The starting design is a 74-residue minibinder for bacterial tRNA dimethylallyltransferase.

Target: MHFDLITILGPTASGKTKLAVSLANEINGEIISADSRQVYRNMDIGTGKDLNEYSIENKQIQYHLIDIANPGEEYNLFNFQNDFFKAYDKVISNNHRPILCGGTGLYIDCILDNYDLIDVPINISLRKLFEEKSNEELVNLLNTLKEVHNTTDTIDRERIVRAIEISVFKKENPNKKNNYPKLKSIIFGINCNRELIKKQINLRLINRLNNGMIEEVDCLLKDGVDSKSLIKYGLEYKFITMYLLNQISKEAMTDNLYTSICDFAKRQMTWFRRMEKNNHKIIWLDYHLSLEDKINKINEYLKF

Starting design: NPKIRKLIRYTYELIAVFDLDPSQEEALYSIISNLEVADGKDVSDGFIKFYLRQFNDFASFLKGEDVDYEDEIF

Predicted structure:
């Protein structure tokens, strides 16, 4: 059976990267990362890049979409879709097999469901006009453009401005669509029960805290990355920044981080279960299978 | 189209309630924008269901539980 793409997915701490690297080594593949935070340079420990895993049997497995944006910059779904297809075309040009690997279900579905995303540029002239307007005036403008009443006044100003900007651009460019192909992918997932994932999260958290994760965030702040940006990235960067700003204790940071990472892993699995409901067929591999047995099972499907 | 307008309203409710990263914001506003362009056109239930699937994925992820708004829309 022919596939354009191999997808390997799983929650945080599931071992998906090691599996993807081992497969890539066997089939002459290259890995395209589906992780919304590993795109950022210098956010290494907190995002779990573990770049040493990409070296296997004295070979460097090529990876893409890691360390491609600077901390504090915005990297959004449109950027990912564009960068994915650039990386995909490069993998194909190298005569190698593309392997999409990650835990960010949104990024995976953006590719597999071929989301219709259009680059809407920042409209400086429009934003300058908005500087003089109140939030109420901007909400009223948005509602006028949409013919749909916004059900809440609590949307912050930046979101209102972006929504107006997108609405204006779409009205001026109603036929603009991306031309990315829909790819046929075979999808493998690592199946790991919740109690085991919680245990792995705790072990990884302790290890990272003892091996420079707080110092990493401190360096980002000292290098001028805005604390609001770090807090917006969430999880490790949020709680460690709050600790470094003396907003919470180290104990509260650790407890909140553990709870939040566990909740994040649960939400990743919720997304993957939704993918199955949306007619994506995921071939689940038991976490406890050896790496060799997981690869053997994948190869059974790739030969059909 | 009342199905489209209802889905737009639900999508704005997600945006209002949850902290979103830039990719989640872009995706949710893209759902809204694509539905708005189609409002007033003759579109299939399949078109609307395509965006409902994306909405359900977001709602389930953000809420931490599996939800499905199909009965509310259809």
């Amino acid at each position: 059976m022919h596939f354009d793409l191999i997808t390997i997915l799983g929650p945080t701490a599931s071992g998906k990267t090691k599996l993807a690297v081992s497969l890539a080594n066997e089939i002459n593949g290259e890995i395209i990362s589906a992780d919304s935070r590993q795109v950022y340079r210098n956010m290494d420990i907190g995002t779990g890049k573990d770049l040493n895993e990409y070296s296997i049997e004295n070979k460097q497995i090529q990876y893409h979409l890691i360390d491609i944006a600077n901390p504090g910059e915005e990297y959004n779904l449109f950027n990912f879709q564009n960068d994915f297809f650039k990386a995909y075309d490069k993998v194909i040009s190298n005569n190698h097999r593309p392997i999409l690997c990650g835990g960010t279900g949104l990024y995976i579905d953006c590719i597999l469901d071929n989301y219709d995303l259009i680059d809407v540029p920042i409209n400086i002239s429009l934003r300058k006009l908005f500087e003089e307007k109140s939030n109420e005036e901007l909400v009223n403008l948005l509602n006028t453009l949409k013919e749909v009443h916004n059900t809440t006044d609590t949307i912050d100003r930046e979101r209102i401005v972006r929504a107006i900007e997108i609405s204006v651009f779409k009205k001026e460019n109603p036929n603009k669509k991306n031309n990315y192909p829909k790819l046929k992918s075979i999808i493998f997932g690592i199946n790991c029960n919740r109690e085991l994932i919680k245990k792995q999260i705790n072990l990884r958290l302790i290890n990272r805290l003892n091996n420079g994760m707080i110092e990493e965030v401190d360096c980002l702040l000292k290098d001028g990355v805005d604390s609001k940006s770090l807090i917006k990235y969430g999880l490790e960067y949020k709680f460690i920044t709050m600790y470094l700003l003396n907003q919470i204790s180290k104990e509260a940071m650790t407890d909140n981080l553990y709870t939040s990472i566990c909740d994040f892993a649960k939400r990743q699995m919720t997304w993957f279960r939704r993918m199955e409901k949306n007619n994506h067929k995921i071939i689940w591999l038991d976490y406890h299978l050896s790496l060799e047995d997981k690869i053997n099972k994948i190869n059974e499907y790739l030969k059909f | 189209n009342p199905k489209i307008r209802k889905l737009i309203r639900y999508t704005y409710e997600l945006i209002a309630v949850f902290d979103l990263d830039p990719s989640q914001e872009e995706a949710l506003y893209s759902i809204i924008s694509n539905l708005e362009v189609a409002d007033g056109k003759d579109v299939s239930d399949g078109f609307i269901k395509f965006y409902l699937r994306q909405f359900n994925d977001f709602a389930s992820f953000l809420k931490g539980e599996d939800v499905d708004y199909e009965d509310e829309i259809f």

The binder's first helix lies against target Lys146 and Ile155, its second reaches from target Leu77 to Lys170, and its third covers target Trp271 and Arg274. All structures and binding changes here are computed predictions, not measurements. Each variant is made from the running best, initially this design, and compared with it.

## Position 54

True or false: p.Gln54Ala would boost the binder's affinity.

Prediction: False; affinity drops sharply. Binder Gln54, in the third helix, rests against target Tyr115. Alanine keeps no stable contact, probably because it is too short to reach the ring.

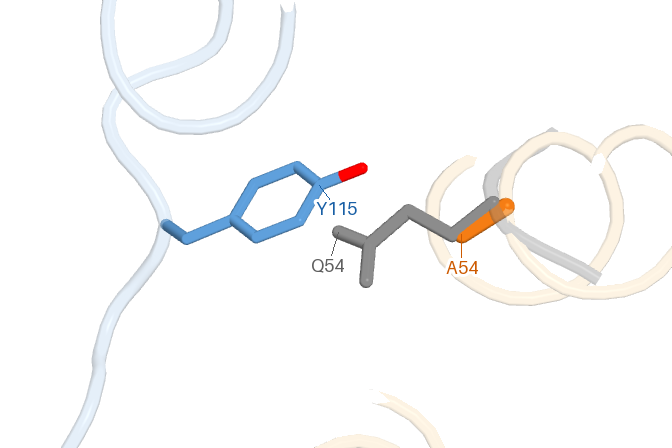
p.Gln54Ala beside target Tyr115, with the old side chain gray, the new one orange and target residues blue. Here and below, any dashes link polar atoms that lie close in one sampled model; the discussion ignores those that don't recur across predictions.

## Positions 25 and 53

How is binding affected by p.Glu25Trp with p.Arg53His?

Prediction: Negatively. In the second helix, binder Glu25 forms a salt bridge with target Arg159; tryptophan instead lies against target Arg159, Arg162, Ala163 and Ile166. Third-helix His53 keeps the contact with target Asn278. Losing the charge pair may outweigh the added packing, but neither substitution is tested alone.

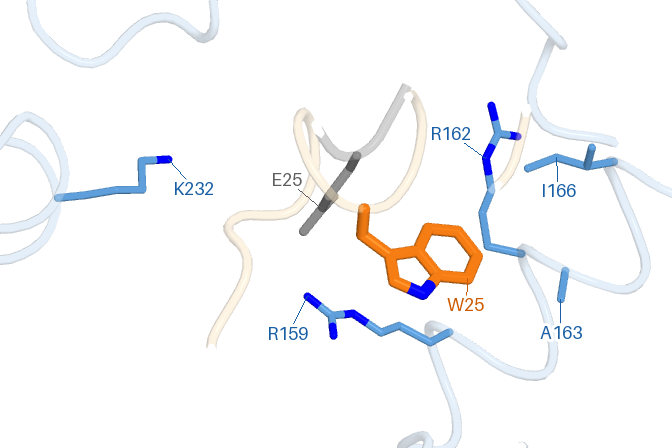
p.Glu25Trp among target Arg159, Arg162, Ala163 and Ile166.

## Position 18

What would you expect p.Phe18Gln to do to binding, if anything?

Prediction: Probably weaken it. The backbone of binder loop residue Phe18 hydrogen-bonds to target Arg159, which glutamine only grazes as the binder shifts. The ring may help hold the loop in position.

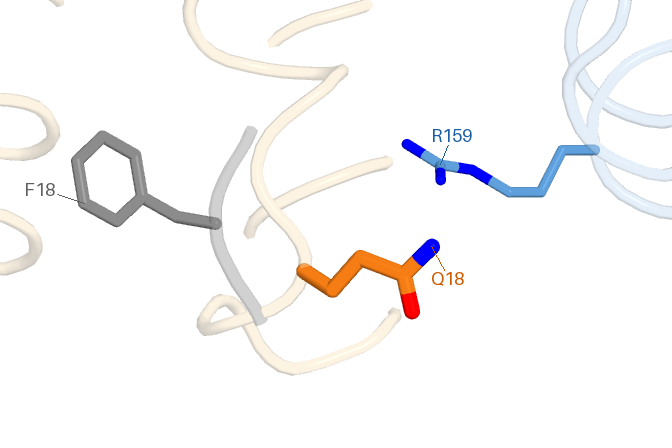
p.Phe18Gln near target Arg159.

## Position 24

After p.Gln24Val, does the binder bind more or less avidly?

Prediction: Less avidly, it seems. Either residue at this second-helix position only skims target Leu106, but neighbouring binder Ser23 loses its packing and hydrogen bond with target Leu77. Valine suits helices poorly and may disturb this turn.

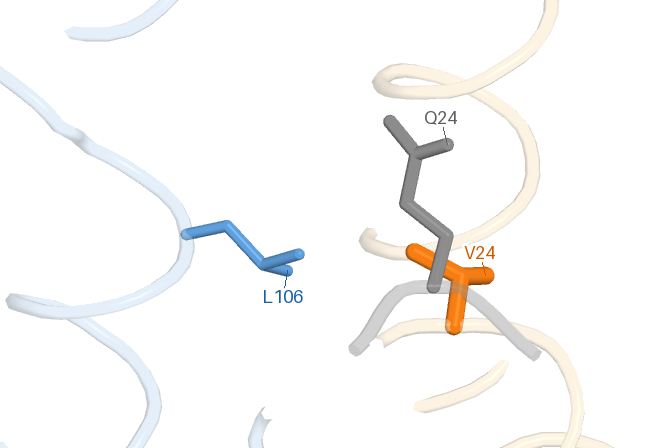
p.Gln24Val near target Leu106.

## Positions 26 and 57

True or false: p.Glu26Ala with p.Asp57Arg would raise affinity.

Prediction: False; affinity falls steeply. Binder Glu26, in the second helix, touches target Leu77, while third-helix Asp57 pairs with target Arg274 near the like-charged Asp109. The variant cannot be placed reliably. A long, positive side chain beside target Arg274 may be unwelcome, though either substitution could be responsible.

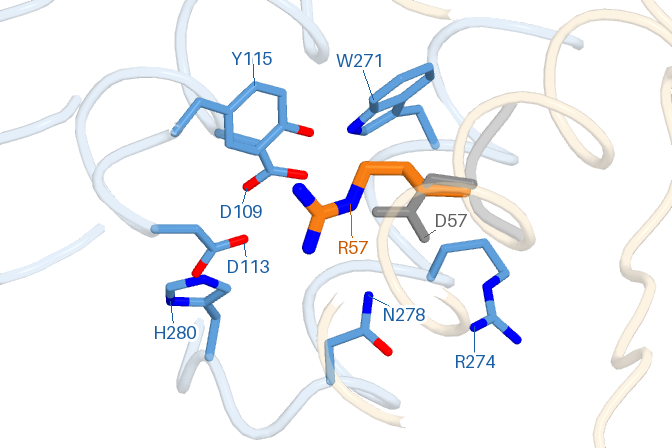
p.Asp57Arg laid onto the earlier design's pose, near target Asp109, Trp271 and Arg274.

## Position 58

How is binding affected by p.Phe58Asp?

Prediction: Very negatively. Binder Phe58, in the third helix, nestles against target Leu106 and Trp271. With aspartate, no convincing complex emerges, plausibly because burying a charge on this hydrophobic patch is costly.

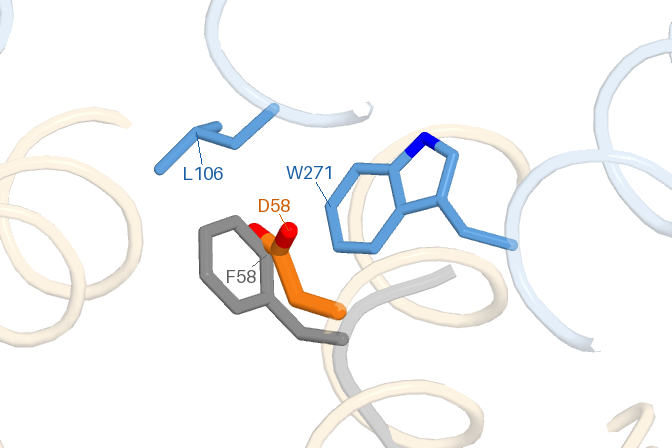
p.Phe58Asp laid onto the earlier design's pose, beside target Leu106 and Trp271.

## Positions 16 and 23

What should p.Ala16Phe with p.Ser23Gly do to binding strength?

Prediction: Probably weaken it greatly. Binder Ala16, in the first helix, touches target Ile155, and second-helix Ser23 hydrogen-bonds to target Tyr107 and the Leu77 backbone. The variant's placement is uncertain. Glycine removes the hydroxyl and phenylalanine may crowd its site, but their effects cannot be separated.

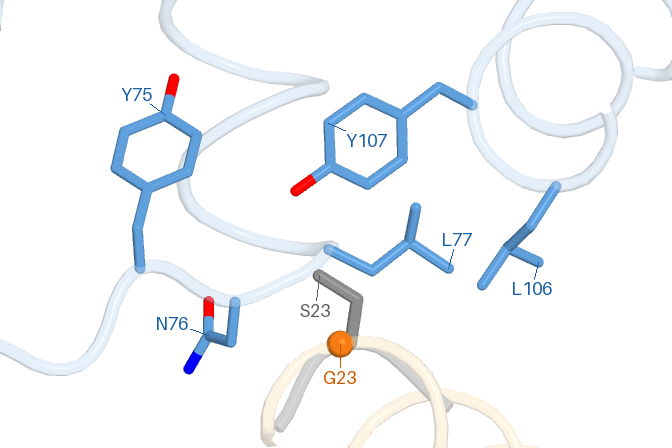
p.Ser23Gly among target Asn76, Leu77 and Tyr107.

## Positions 61 and 67

After p.Phe61Leu and p.Val67Trp, is the target bound more or less avidly?

Prediction: Far less avidly. Binder Phe61, in the third helix, lies against target Arg267 and Trp271, while loop residue Val67 brushes target Arg274. No dependable arrangement is found afterwards, so the lost ring, the added loop bulk or both could be at fault.

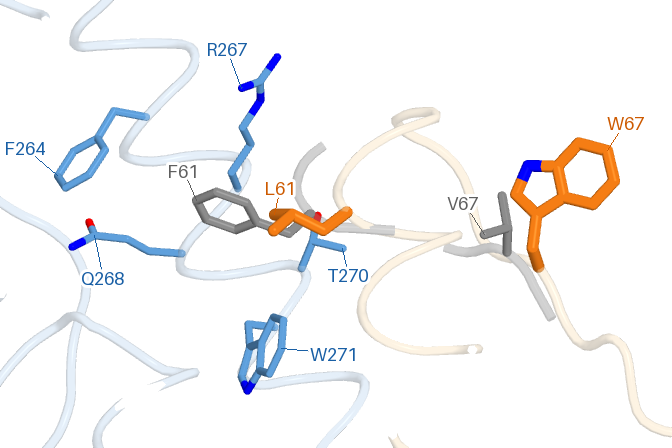
p.Phe61Leu and p.Val67Trp with target Phe264, Arg267 and Trp271.

## Position 66

True or false: p.Asp66Thr would boost affinity.

Prediction: False; affinity goes far down. Binder loop residue Asp66 forms salt bridges with target Arg274 and Lys277. Neutral threonine cannot replace them, and the binder has no clear placement, suggesting that this charge anchors the loop.

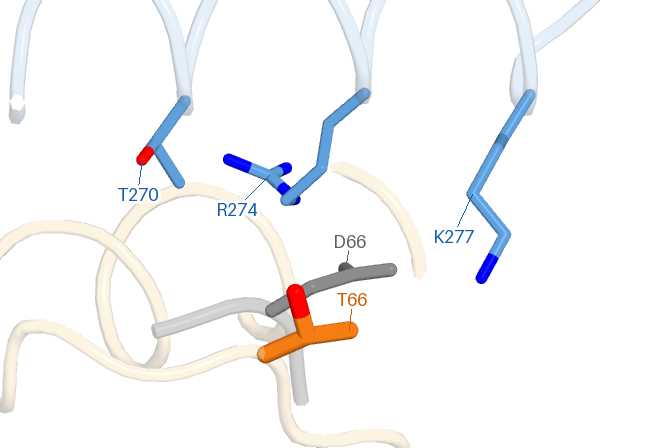
p.Asp66Thr near target Thr270, Arg274 and Lys277.

## Position 32

How is binding affected by p.Ile32Thr?

Prediction: It isn't, really. Binder Ile32, in the second helix, leans on target Lys146, and threonine lets that contact go. Meanwhile, binder Ser30 gains a hydrogen bond to the target Asp116 backbone, which may compensate. The substitution is not kept.

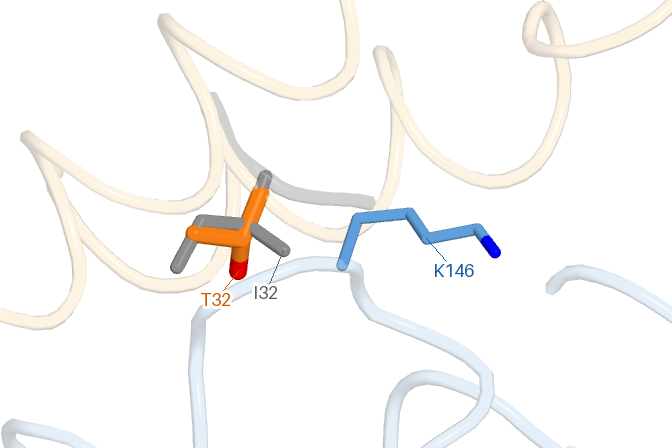
p.Ile32Thr beside target Lys146.

## Position 29

What would you expect from p.Tyr29Glu?

Prediction: Probably weaker binding. Binder Tyr29, in the second helix, hydrogen-bonds to the target Arg159 backbone and covers target Ala163 and Ile166. Glutamate retains only the Ile166 contact, and its charge likely suits this nonpolar patch poorly.

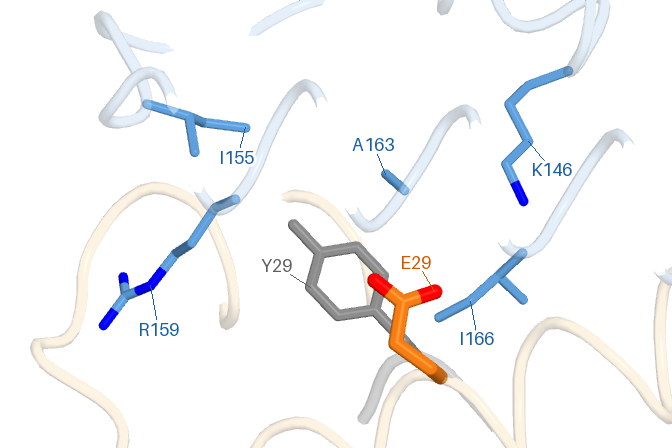
p.Tyr29Glu among target Arg159, Ala163 and Ile166.

## Position 33

After p.Ser33Tyr, does the binder bind more or less avidly?

Prediction: More avidly, it seems. Binder Ser33, in the second helix, touches only target Lys170. Tyrosine also reaches target Ile118 and hydrogen-bonds to the Asn173 backbone, while binder Ser30 gains contacts with target Leu117 and Ile118. Filling this space apparently outweighs some lost first-helix packing. This variant becomes the running best.

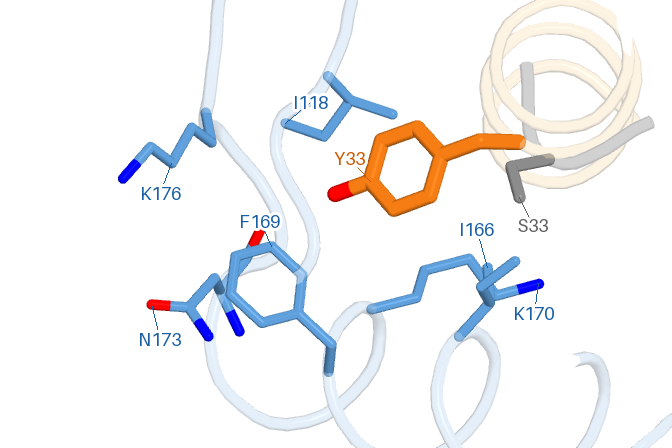
p.Ser33Tyr among target Ile118, Lys170 and Asn173.

## Positions 54 and 64

True or false: p.Gln54Phe with p.Gly64Tyr would raise affinity.

Prediction: False; affinity plunges. Binder Gln54 contacts target Tyr115, and loop residue Gly64 lies at the fringe of target Lys266 and Arg267. With both replaced, the complex is unresolved. The loop may need glycine's flexibility, or position 54 may need glutamine, as the alanine variant also suggests.

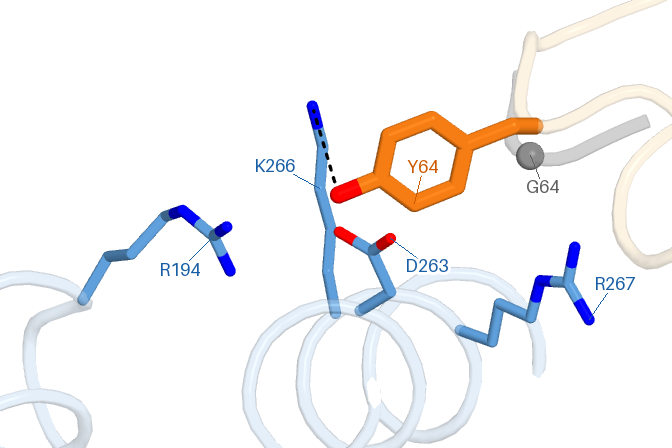
p.Gly64Tyr near target Lys266 and Arg267.

## Position 57

How is binding affected by p.Asp57Ser?

Prediction: Positively. Serine gives up this third-helix position's salt bridge to target Arg274 but still touches target Trp271 and hydrogen-bonds to Asn278. Binder Asn56 now meets target Arg274. The likely benefit is relief of repulsion from target Asp109, without the bulk and positive charge of the earlier arginine. The substitution joins Tyr33 in the running best.

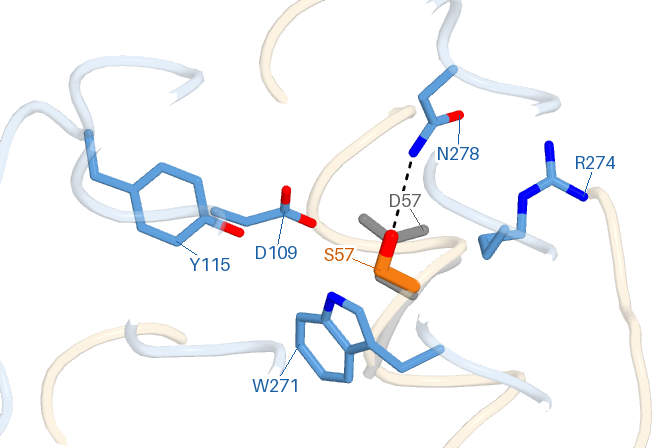
p.Asp57Ser among target Asp109, Trp271, Arg274 and Asn278.

## Position 50

What, if anything, should p.Phe50Ser do to binding?

Prediction: Probably nothing. Binder Phe50, in the third helix, scarcely reaches target Asp113 and Asn114, and serine makes no lasting contact. There seems little to lose here, and the running best keeps phenylalanine.

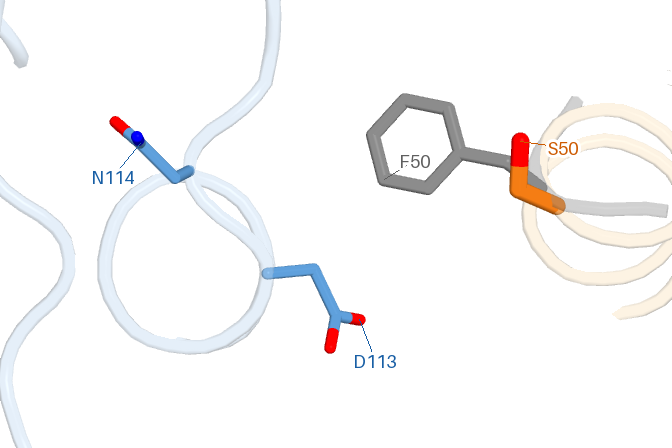
p.Phe50Ser near target Asp113 and Asn114.

## Positions 26 and 58

After p.Glu26Ser and p.Phe58Ile, is the target bound more or less avidly?

Prediction: More avidly, it seems. In the running best, binder Glu26 touches target Asn76, Leu77 and Phe78 and hydrogen-bonds to the Ile118 backbone; serine keeps only Asn76. Binder Ile58 preserves packing with target Leu106 and Trp271, being hydrophobic where aspartate is not. The contacts do not readily explain the gain, and neither substitution can be credited alone. Both are carried forward.

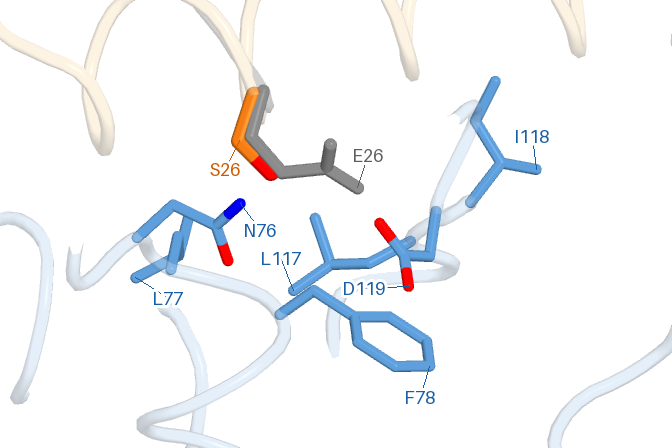
p.Glu26Ser among target Asn76, Leu77, Phe78 and Ile118.

## The overall best

The best design combines p.Glu26Ser, p.Ser33Tyr, p.Asp57Ser and p.Phe58Ile. It is predicted to bind far better than the start, with a confidently modelled interface.

Final design: NPKIRKLIRYTYELIAVFDLDPSQESALYSIIYNLEVADGKDVSDGFIKFYLRQFNSIASFLKGEDVDYEDEIF

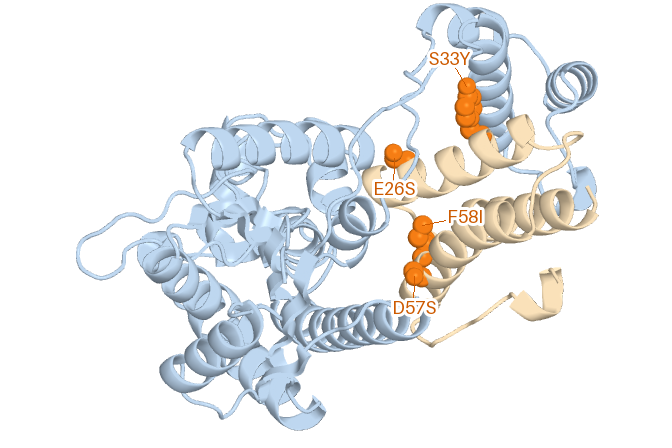
The final complex, with the target pale blue, the binder pale orange and side chains that differ from the start as orange spheres.

## What does this target want from a binder?

On the binder's second helix, the predictions favor tyrosine at 29, against target Ile166, and at 33, between target Ile118 and Lys170. They also support hydrogen-bonding Ser23 and a small Ser26, though both are tested only in pairs.

On the third helix, they favor Gln54 against target Tyr115, a small, neutral, polar residue at 57, and a hydrophobic one at 58 over target Leu106 and Trp271, probably with Phe61 alongside. The following loop does best with an acid at 66, facing target Arg274 and Lys277.

The predictions argue against acids at binder positions 29, 57 and 58, and against losing the charge at 66. Light contact does not make a position free to change: binder positions 32 and 50 tolerate smaller polar residues, but glutamine at 18 and valine at 24 both weaken predicted binding.